Student: The target is a BrnT family toxin from Hyphomicrobiales: MRSPRFTWDPAKNRLNLAKHGIAFEDVVSMFDGPRAERQDDRFDYGEIRNVAIGLANGHETTVIYTVNDDGQIRIISAWRSIEG

The starting binder is a nanobody, numbered sequentially rather than by an antibody scheme: QVQLQESGGGLVQAGGSLRLSCAASERIERLFAIGWFRQGPGKEREFAAAISFILDRTYYADSVKGRFTISRDNDKNTVYLQMNSLKPDDTAVYYCAAADLGSGYSPLEEEGYGYWGQGTQVTVSS

The two are predicted to dock like this:
């Protein structure tokens, strides 16, 4: 069975939708287009955390994610870069 | 571990201005964000403004947009909150807080801030 390209915690997805109006399903397309990416120089997080800034459904969106051992993108949180 | 110290609070007349400072014990550019939260009399603590160093973005609550400006001075490890056109409803204890990326919360979310200052009182008289 092939692993999906994206994964996430369903509870975090629900909270993110309630708090930010963004479901993680709606940000996956950002990874197929142009985006700015950042990685912080963390002291010791136990995993590498990444930031992407790009367009999701026509809105500039920030996504926090990591890449697991299988190469899957695990989405942690997402919010519009400009809210209001 | 980050230690934060706020300063610059005080009493000001409505329509006036104050600048708050948040001095950090380490290089702020290594943090995900520094944010300002405020708690008015009888109210829940609420987000006011934040700057994310990794995202190079600023964020403002709707109630302060256009009146407050957050900025930084990396050489001094300090974040500033310039508060203009102050209203009595801005009366609160103002806290600065710091977040790292490991939290996974947005800069608007109090839950991602693990290090907090002790607060500085701002009182706006009519």

How does it sit?

Tutor: Binder F32, L55, S106 and P107 gather around target W79. The CDR3 backbone hydrogen-bonds to target R49 and S77, while binder E109 and E111 form salt bridges with target K19. All structures and binding effects here are computed, with none tested experimentally.

Student: The first step makes L31→F in CDR1, with L101→I and S106→H in CDR3. L31 has no steady contact, L101 touches target D40, R49 and V51, and S106 touches target W79. Are these tolerated without loss of affinity?

Tutor: Yes, predicted affinity even improves, making this the running best. The pose shifts: H106 meets target W79 and E83 and hydrogen-bonds to the latter's backbone, I101 keeps only target D40, and F31 makes no steady contact. The new bond may help, but no mutation is isolated.

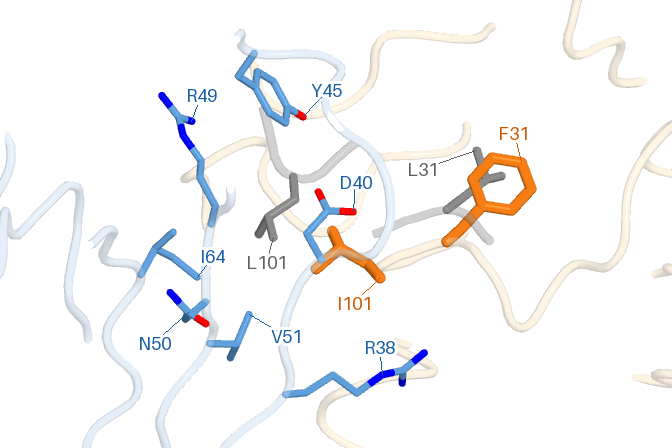
L101→I and L31→F with target D40, R49 and V51; old side chains are gray, new ones orange and target residues blue. Only one of the repeated predictions is pictured each time, with dashes for its possible hydrogen bonds; the discussion ignores those that don't recur across predictions.

Student: Next come R57→E in CDR2 and H106→W. R57 hydrogen-bonds to the backbone of target S81, and H106 holds target W79 and E83. What is the consequence?

Tutor: Decline, predicted to be large, with no reliable pose. Glutamate cannot donate arginine's hydrogen bond and tryptophan may be too bulky, so either could be responsible.

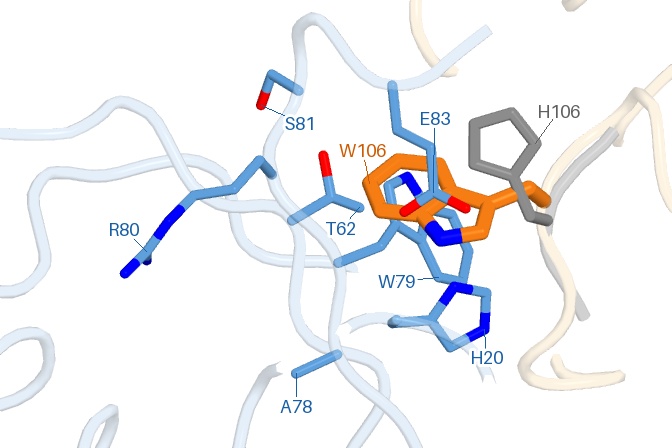
H106→W laid onto the earlier pose, with target W79 and E83.

Student: Could L55→F in CDR2 and L108→A in CDR3 boost affinity? These leucines rest on target I53 and G84, respectively.

Tutor: No, binding is expected to fall sharply. The model cannot place the binder confidently, leaving it unclear whether the added ring or the trimmed side chain matters.

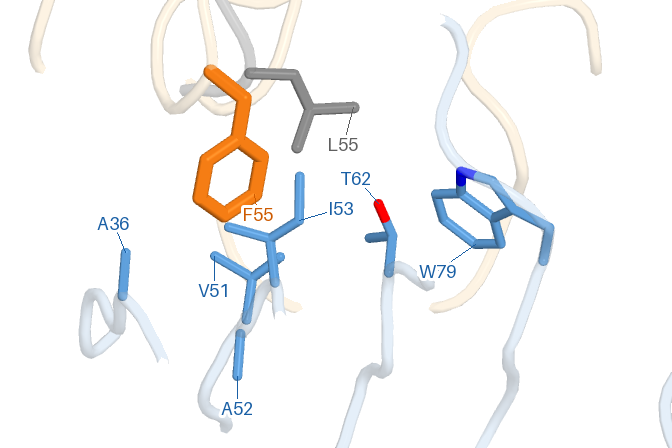
L55→F with target V51, I53, T62 and W79.

Student: In CDR3, S103 grazes target R49, and G104's backbone hydrogen-bonds to target S77. Will S103→Y and G104→A let the binder engage more strongly?

Tutor: No, far less strongly by prediction, and without a dependable pose. Both add bulk where the loop runs close to the target, perhaps obstructing its backbone bonds.

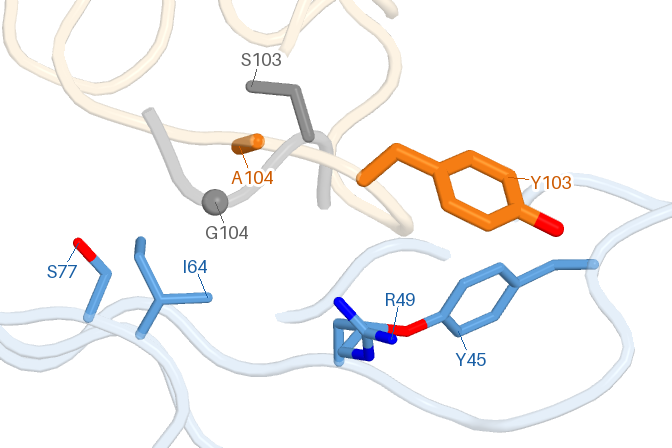
G104→A and S103→Y with target Y45, R49 and S77.

Student: F32 in CDR1 lies against target W79, I101 against D40, and H106 against W79 and E83. Do F32→V, I101→H and H106→M bring stronger binding than the running best?

Tutor: No, modelled binding weakens greatly and no clear pose emerges. Removing two rings beside target W79 could be costly, though I101→H may contribute too.

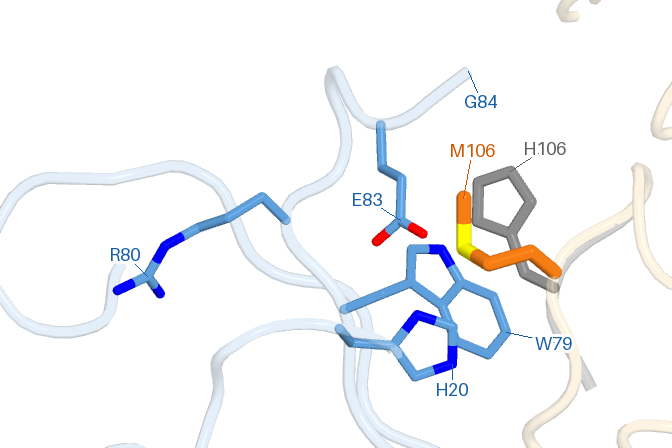
H106→M laid onto the earlier pose, with target W79 and E83.

Student: Is L55→F tolerated alongside L108→I? The leucines still contact target I53 and G84.

Tutor: No, much predicted affinity is lost, and the placement is uncertain. Phenylalanine is common to both paired variants, which casts suspicion on it, but position 108 changes each time too.

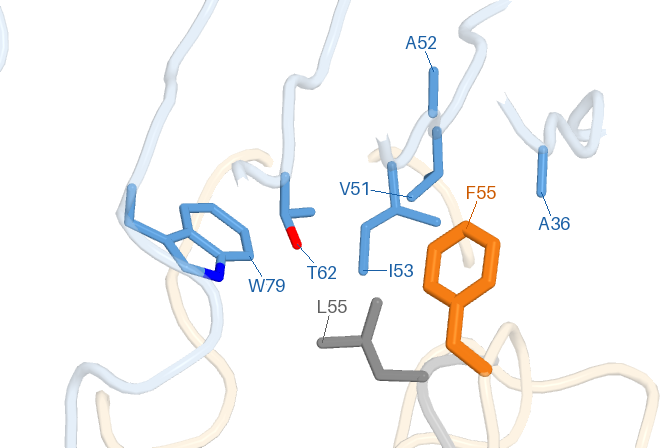
L55→F with target A36, I53, T62 and W79.

Student: And L55→Y alone, replacing that contact with target I53? One word?

Tutor: Improvement, the prediction says, and it becomes the running best. Y55 keeps target I53, adds contacts with T62 and S81, and hydrogen-bonds to T62 and W79. The hydroxyl probably makes a ring worthwhile here, which would fit the phenylalanine results.

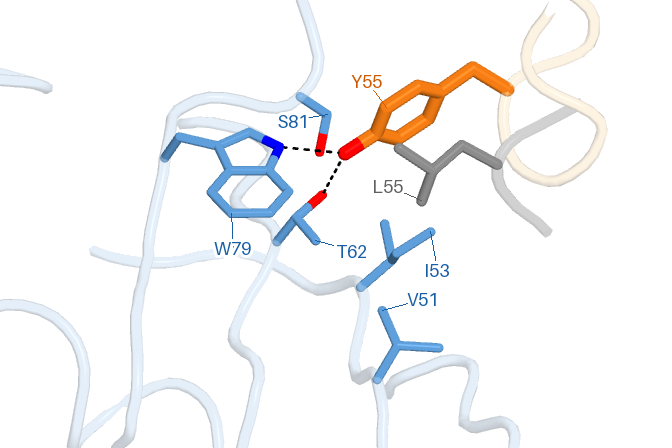
L55→Y with target I53, T62, W79 and S81.

Student: R57 now only brushes target S81, I82 and E83. Could R57→Y boost affinity?

Tutor: No, it likely reduces binding in the model. Y57 hydrogen-bonds to target E60 and leans on S81 and I82, but binder Y55 loses both its hydrogen bonds. The new contacts seem to come at the expense of more useful ones.

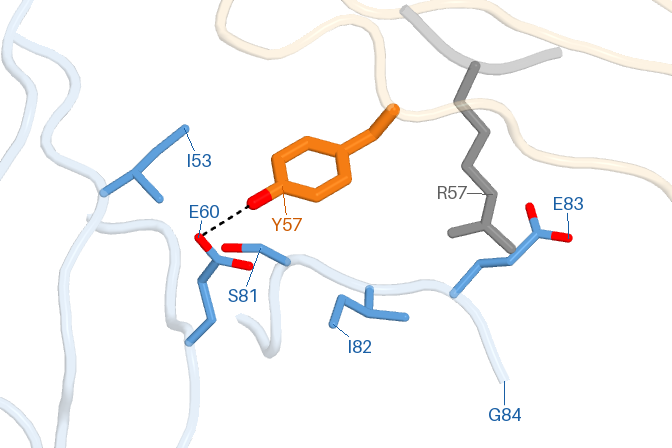
R57→Y with target E60, S81 and I82.

Student: I54 in CDR2 sits against target R38, and S103's backbone now bonds to target Y45. Will I54→V and S103→R strengthen engagement?

Tutor: No, computed binding is far weaker, with no trustworthy pose. Valine shortens a packing side chain, while arginine brings bulk and positive charge near target R49. Either might hurt.

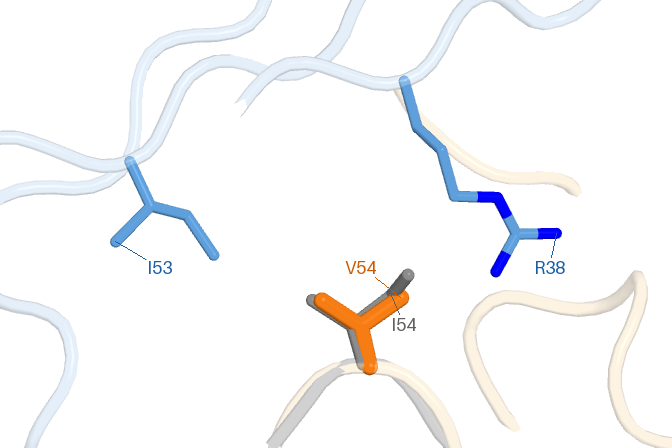
I54→V laid onto the earlier pose, with target R38 and I53.

Student: F31 skims target R38 and R42, and R57 skims target S81 through E83. Do F31→Y and R57→L outdo the running best?

Tutor: No, predicted binding weakens markedly. Y31 reaches target R42 and L57 meets S81, but the pose shifts, and binder R30 and I54 lose hold of target R38. Those losses may outweigh the gains.

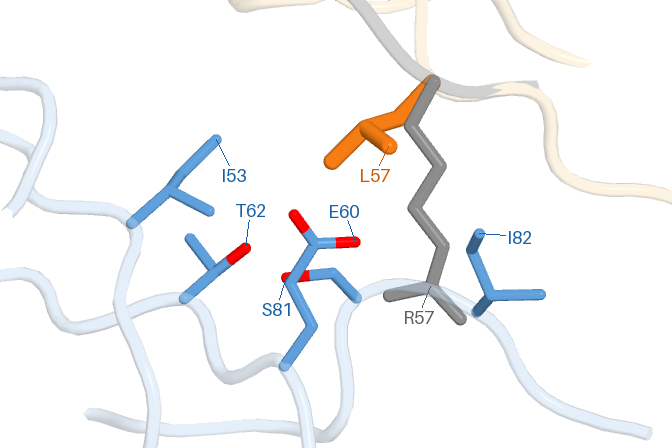
R57→L with target S81 and I82, the old binder laid onto the new pose.

Student: Are S103→G, H106→L and Y115→R, all in CDR3, tolerated? The old residues hydrogen-bond to target Y45, E83 and D44, respectively.

Tutor: No, expected affinity drops steeply and the pose is unresolved. Leucine cannot make histidine's side-chain bond, and glycine may loosen the loop, but the three effects cannot be separated.

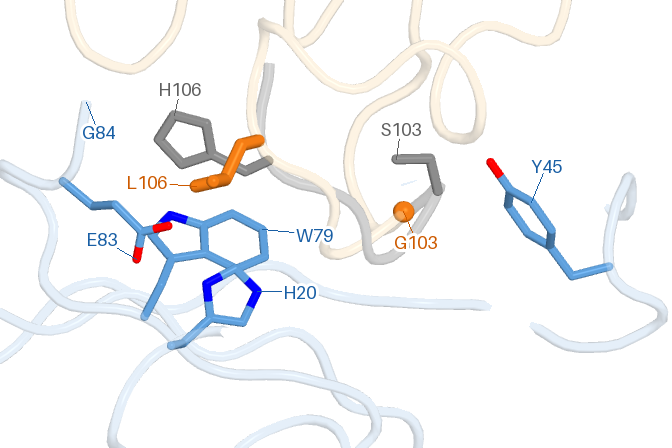
H106→L and S103→G laid onto the earlier pose, with target Y45, W79 and E83.

Student: What about S103→Y alone, where the backbone bonds to target Y45? In a word?

Tutor: Decline, a large predicted one, with no convincing pose. A ring probably does not fit here. This mutation could account for the earlier result with G104→A, so alanine's own effect remains unknown.

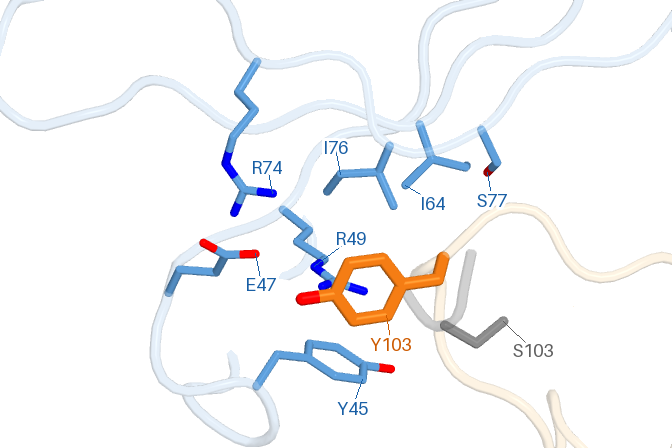
S103→Y laid onto the earlier pose, with target Y45, R49 and I76.

Student: The backbone of E29 in CDR1 bonds to target R38, while R57 lightly touches target S81 through E83. Could E29→F and R57→H boost binding?

Tutor: No, the model expects a large reduction. H57 bonds to target E60 and S81's backbone, but F29 hardly reaches target R42. The pose shifts and binder E26 loses its salt bridge to R42, so CDR1 may pay for CDR2's gains.

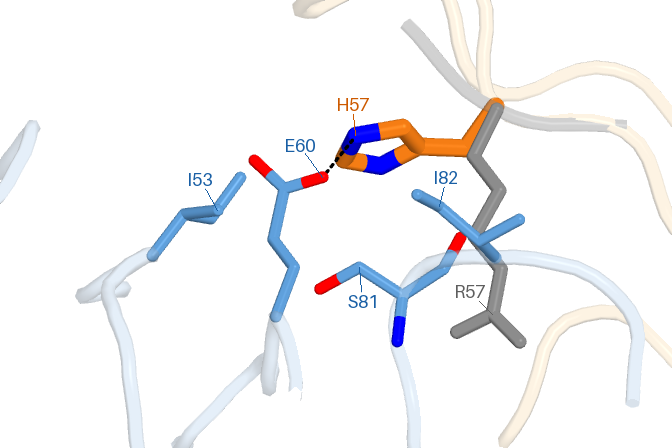
R57→H with target E60, S81 and I82, the old binder laid onto the new pose.

Student: A33 in CDR1 has no steady contact. D100 in CDR3 pairs with target R42 but sits near target D40 and D44. Will A33→S and D100→S tighten engagement?

Tutor: Yes, predicted binding is far stronger, and both carry forward. S100 hydrogen-bonds to target D44, binder F31 settles against target R42, and S33 stays clear. Relieving repulsion between acidic groups plausibly outweighs the lost salt bridge, although S33 could act indirectly.

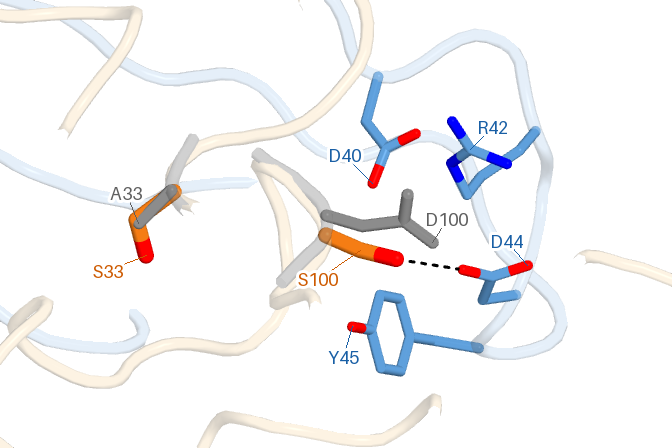
D100→S and A33→S with target D40, R42 and D44.

Student: H106 still touches target W79 and bonds to E83's backbone. Does H106→Y bind more strongly than the running best?

Tutor: No, modelled binding weakens greatly, with no settled pose. This isolates position 106: a ring alone is not enough, and histidine's size and hydrogen-bonding geometry probably matter.

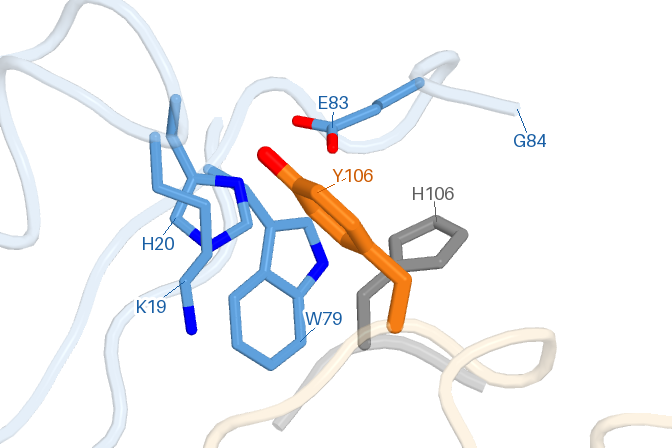
H106→Y laid onto the earlier pose, with target W79 and E83.

Student: In CDR3, A99 has no steady contact, and Y105 just grazes target K19 and W79. Are A99→L and Y105→F tolerated?

Tutor: Yes, and computed affinity improves, so both join the running best. L99 remains out of steady contact and F105 grazes the same residues, so the contacts do not explain the gain.

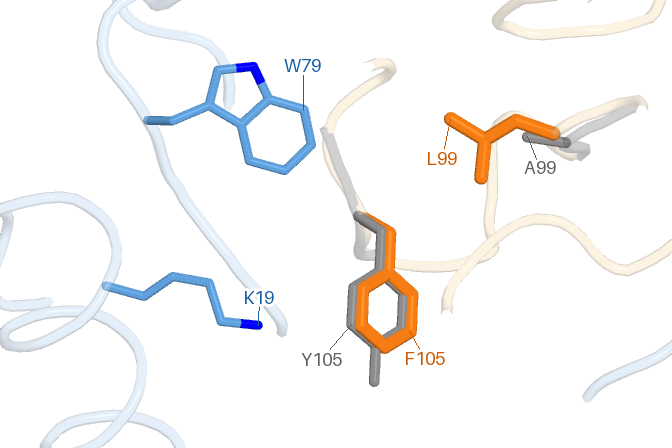
Y105→F and A99→L with target K19 and W79.

Student: I54 rests on target R38, and G102's backbone in CDR3 bonds to target D40 and R49. A verdict on I54→Y with G102→Q?

Tutor: Decline, and by prediction a steep one. Y54 adds target V51 and I53, and Q102 packs against and bonds to target D40 and R49. Yet binder F31, Y55 and I101 each lose a contact, suggesting that the extra bulk displaces neighbours.

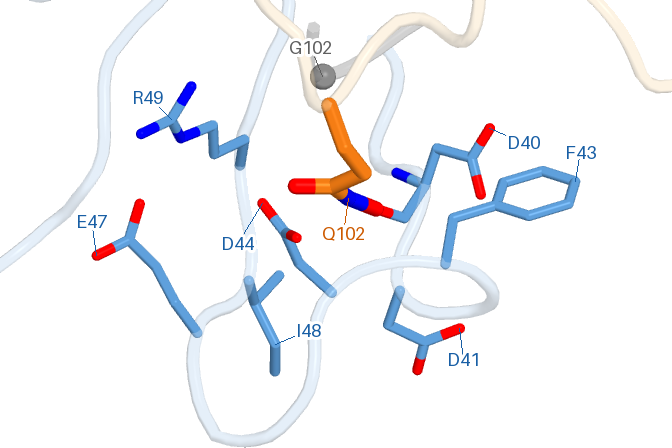
G102→Q with target D40 and R49.

Student: H106 contacts target W79 and E83, and L108 contacts target G84. Could H106→T and L108→E boost affinity?

Tutor: No, binding is expected to fall heavily, and no credible pose appears. Threonine may be too short to reach target E83's backbone, and glutamate adds negative charge near that acidic residue. Neither is tested alone.

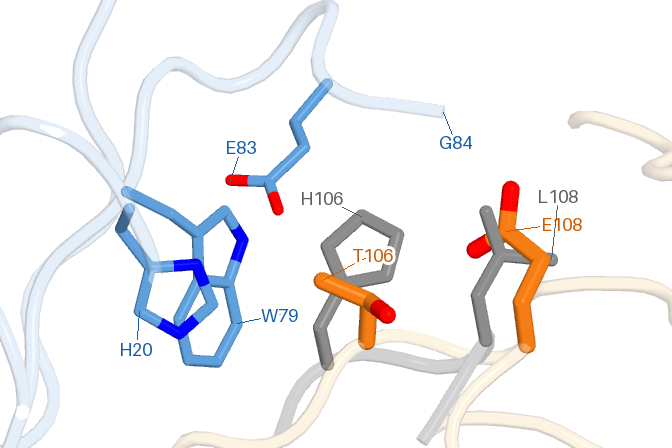
H106→T and L108→E laid onto the earlier pose, with target W79, E83 and G84.

Student: Which design is best overall?

Tutor: The one carrying L31→F, A33→S, L55→Y, A99→L, D100→S, L101→I, Y105→F and S106→H. It has a confidently modelled interface and far better predicted binding than the start: QVQLQESGGGLVQAGGSLRLSCAASERIERFFSIGWFRQGPGKEREFAAAISFIYDRTYYADSVKGRFTISRDNDKNTVYLQMNSLKPDDTAVYYCAALSIGSGFHPLEEEGYGYWGQGTQVTVSS

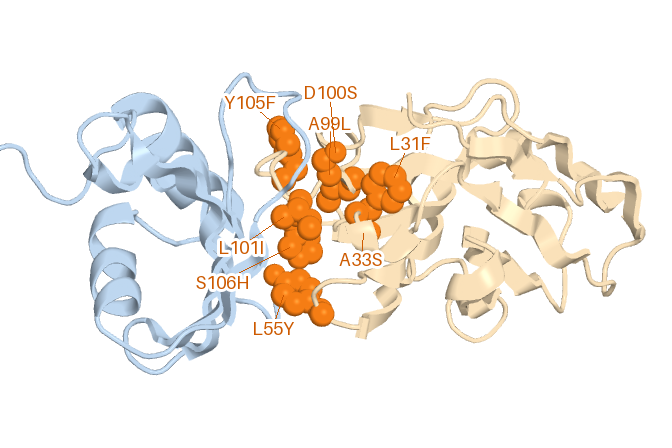
The final complex, with the target pale blue, the binder pale orange and changed side chains as orange spheres.

Student: What does this target want from a binder?

Tutor: The predictions favor rings around target W79: binder F32, a tyrosine at 55 that hydrogen-bonds to target T62 and W79, and a histidine at 106 that reaches target E83's backbone.

They favor small residues at binder 102 to 104, whose backbone bonds to target D40, R49, Y45 and S77. Beside target D40 and D44, neutral serine at 100 appears preferable to aspartate, though it arrives together with S33. Binder I54 and I101 supply hydrophobic packing on target R38, while E26 and E109 supply negative charges for target R42 and K19.

The clearest things to avoid are tyrosines at 57, 103 and 106, each predicted to weaken binding on its own. Every variant replacing R57 or H106 fares worse, though most carry other mutations too. Added contacts also deserve caution when they cost the binder ones it already has.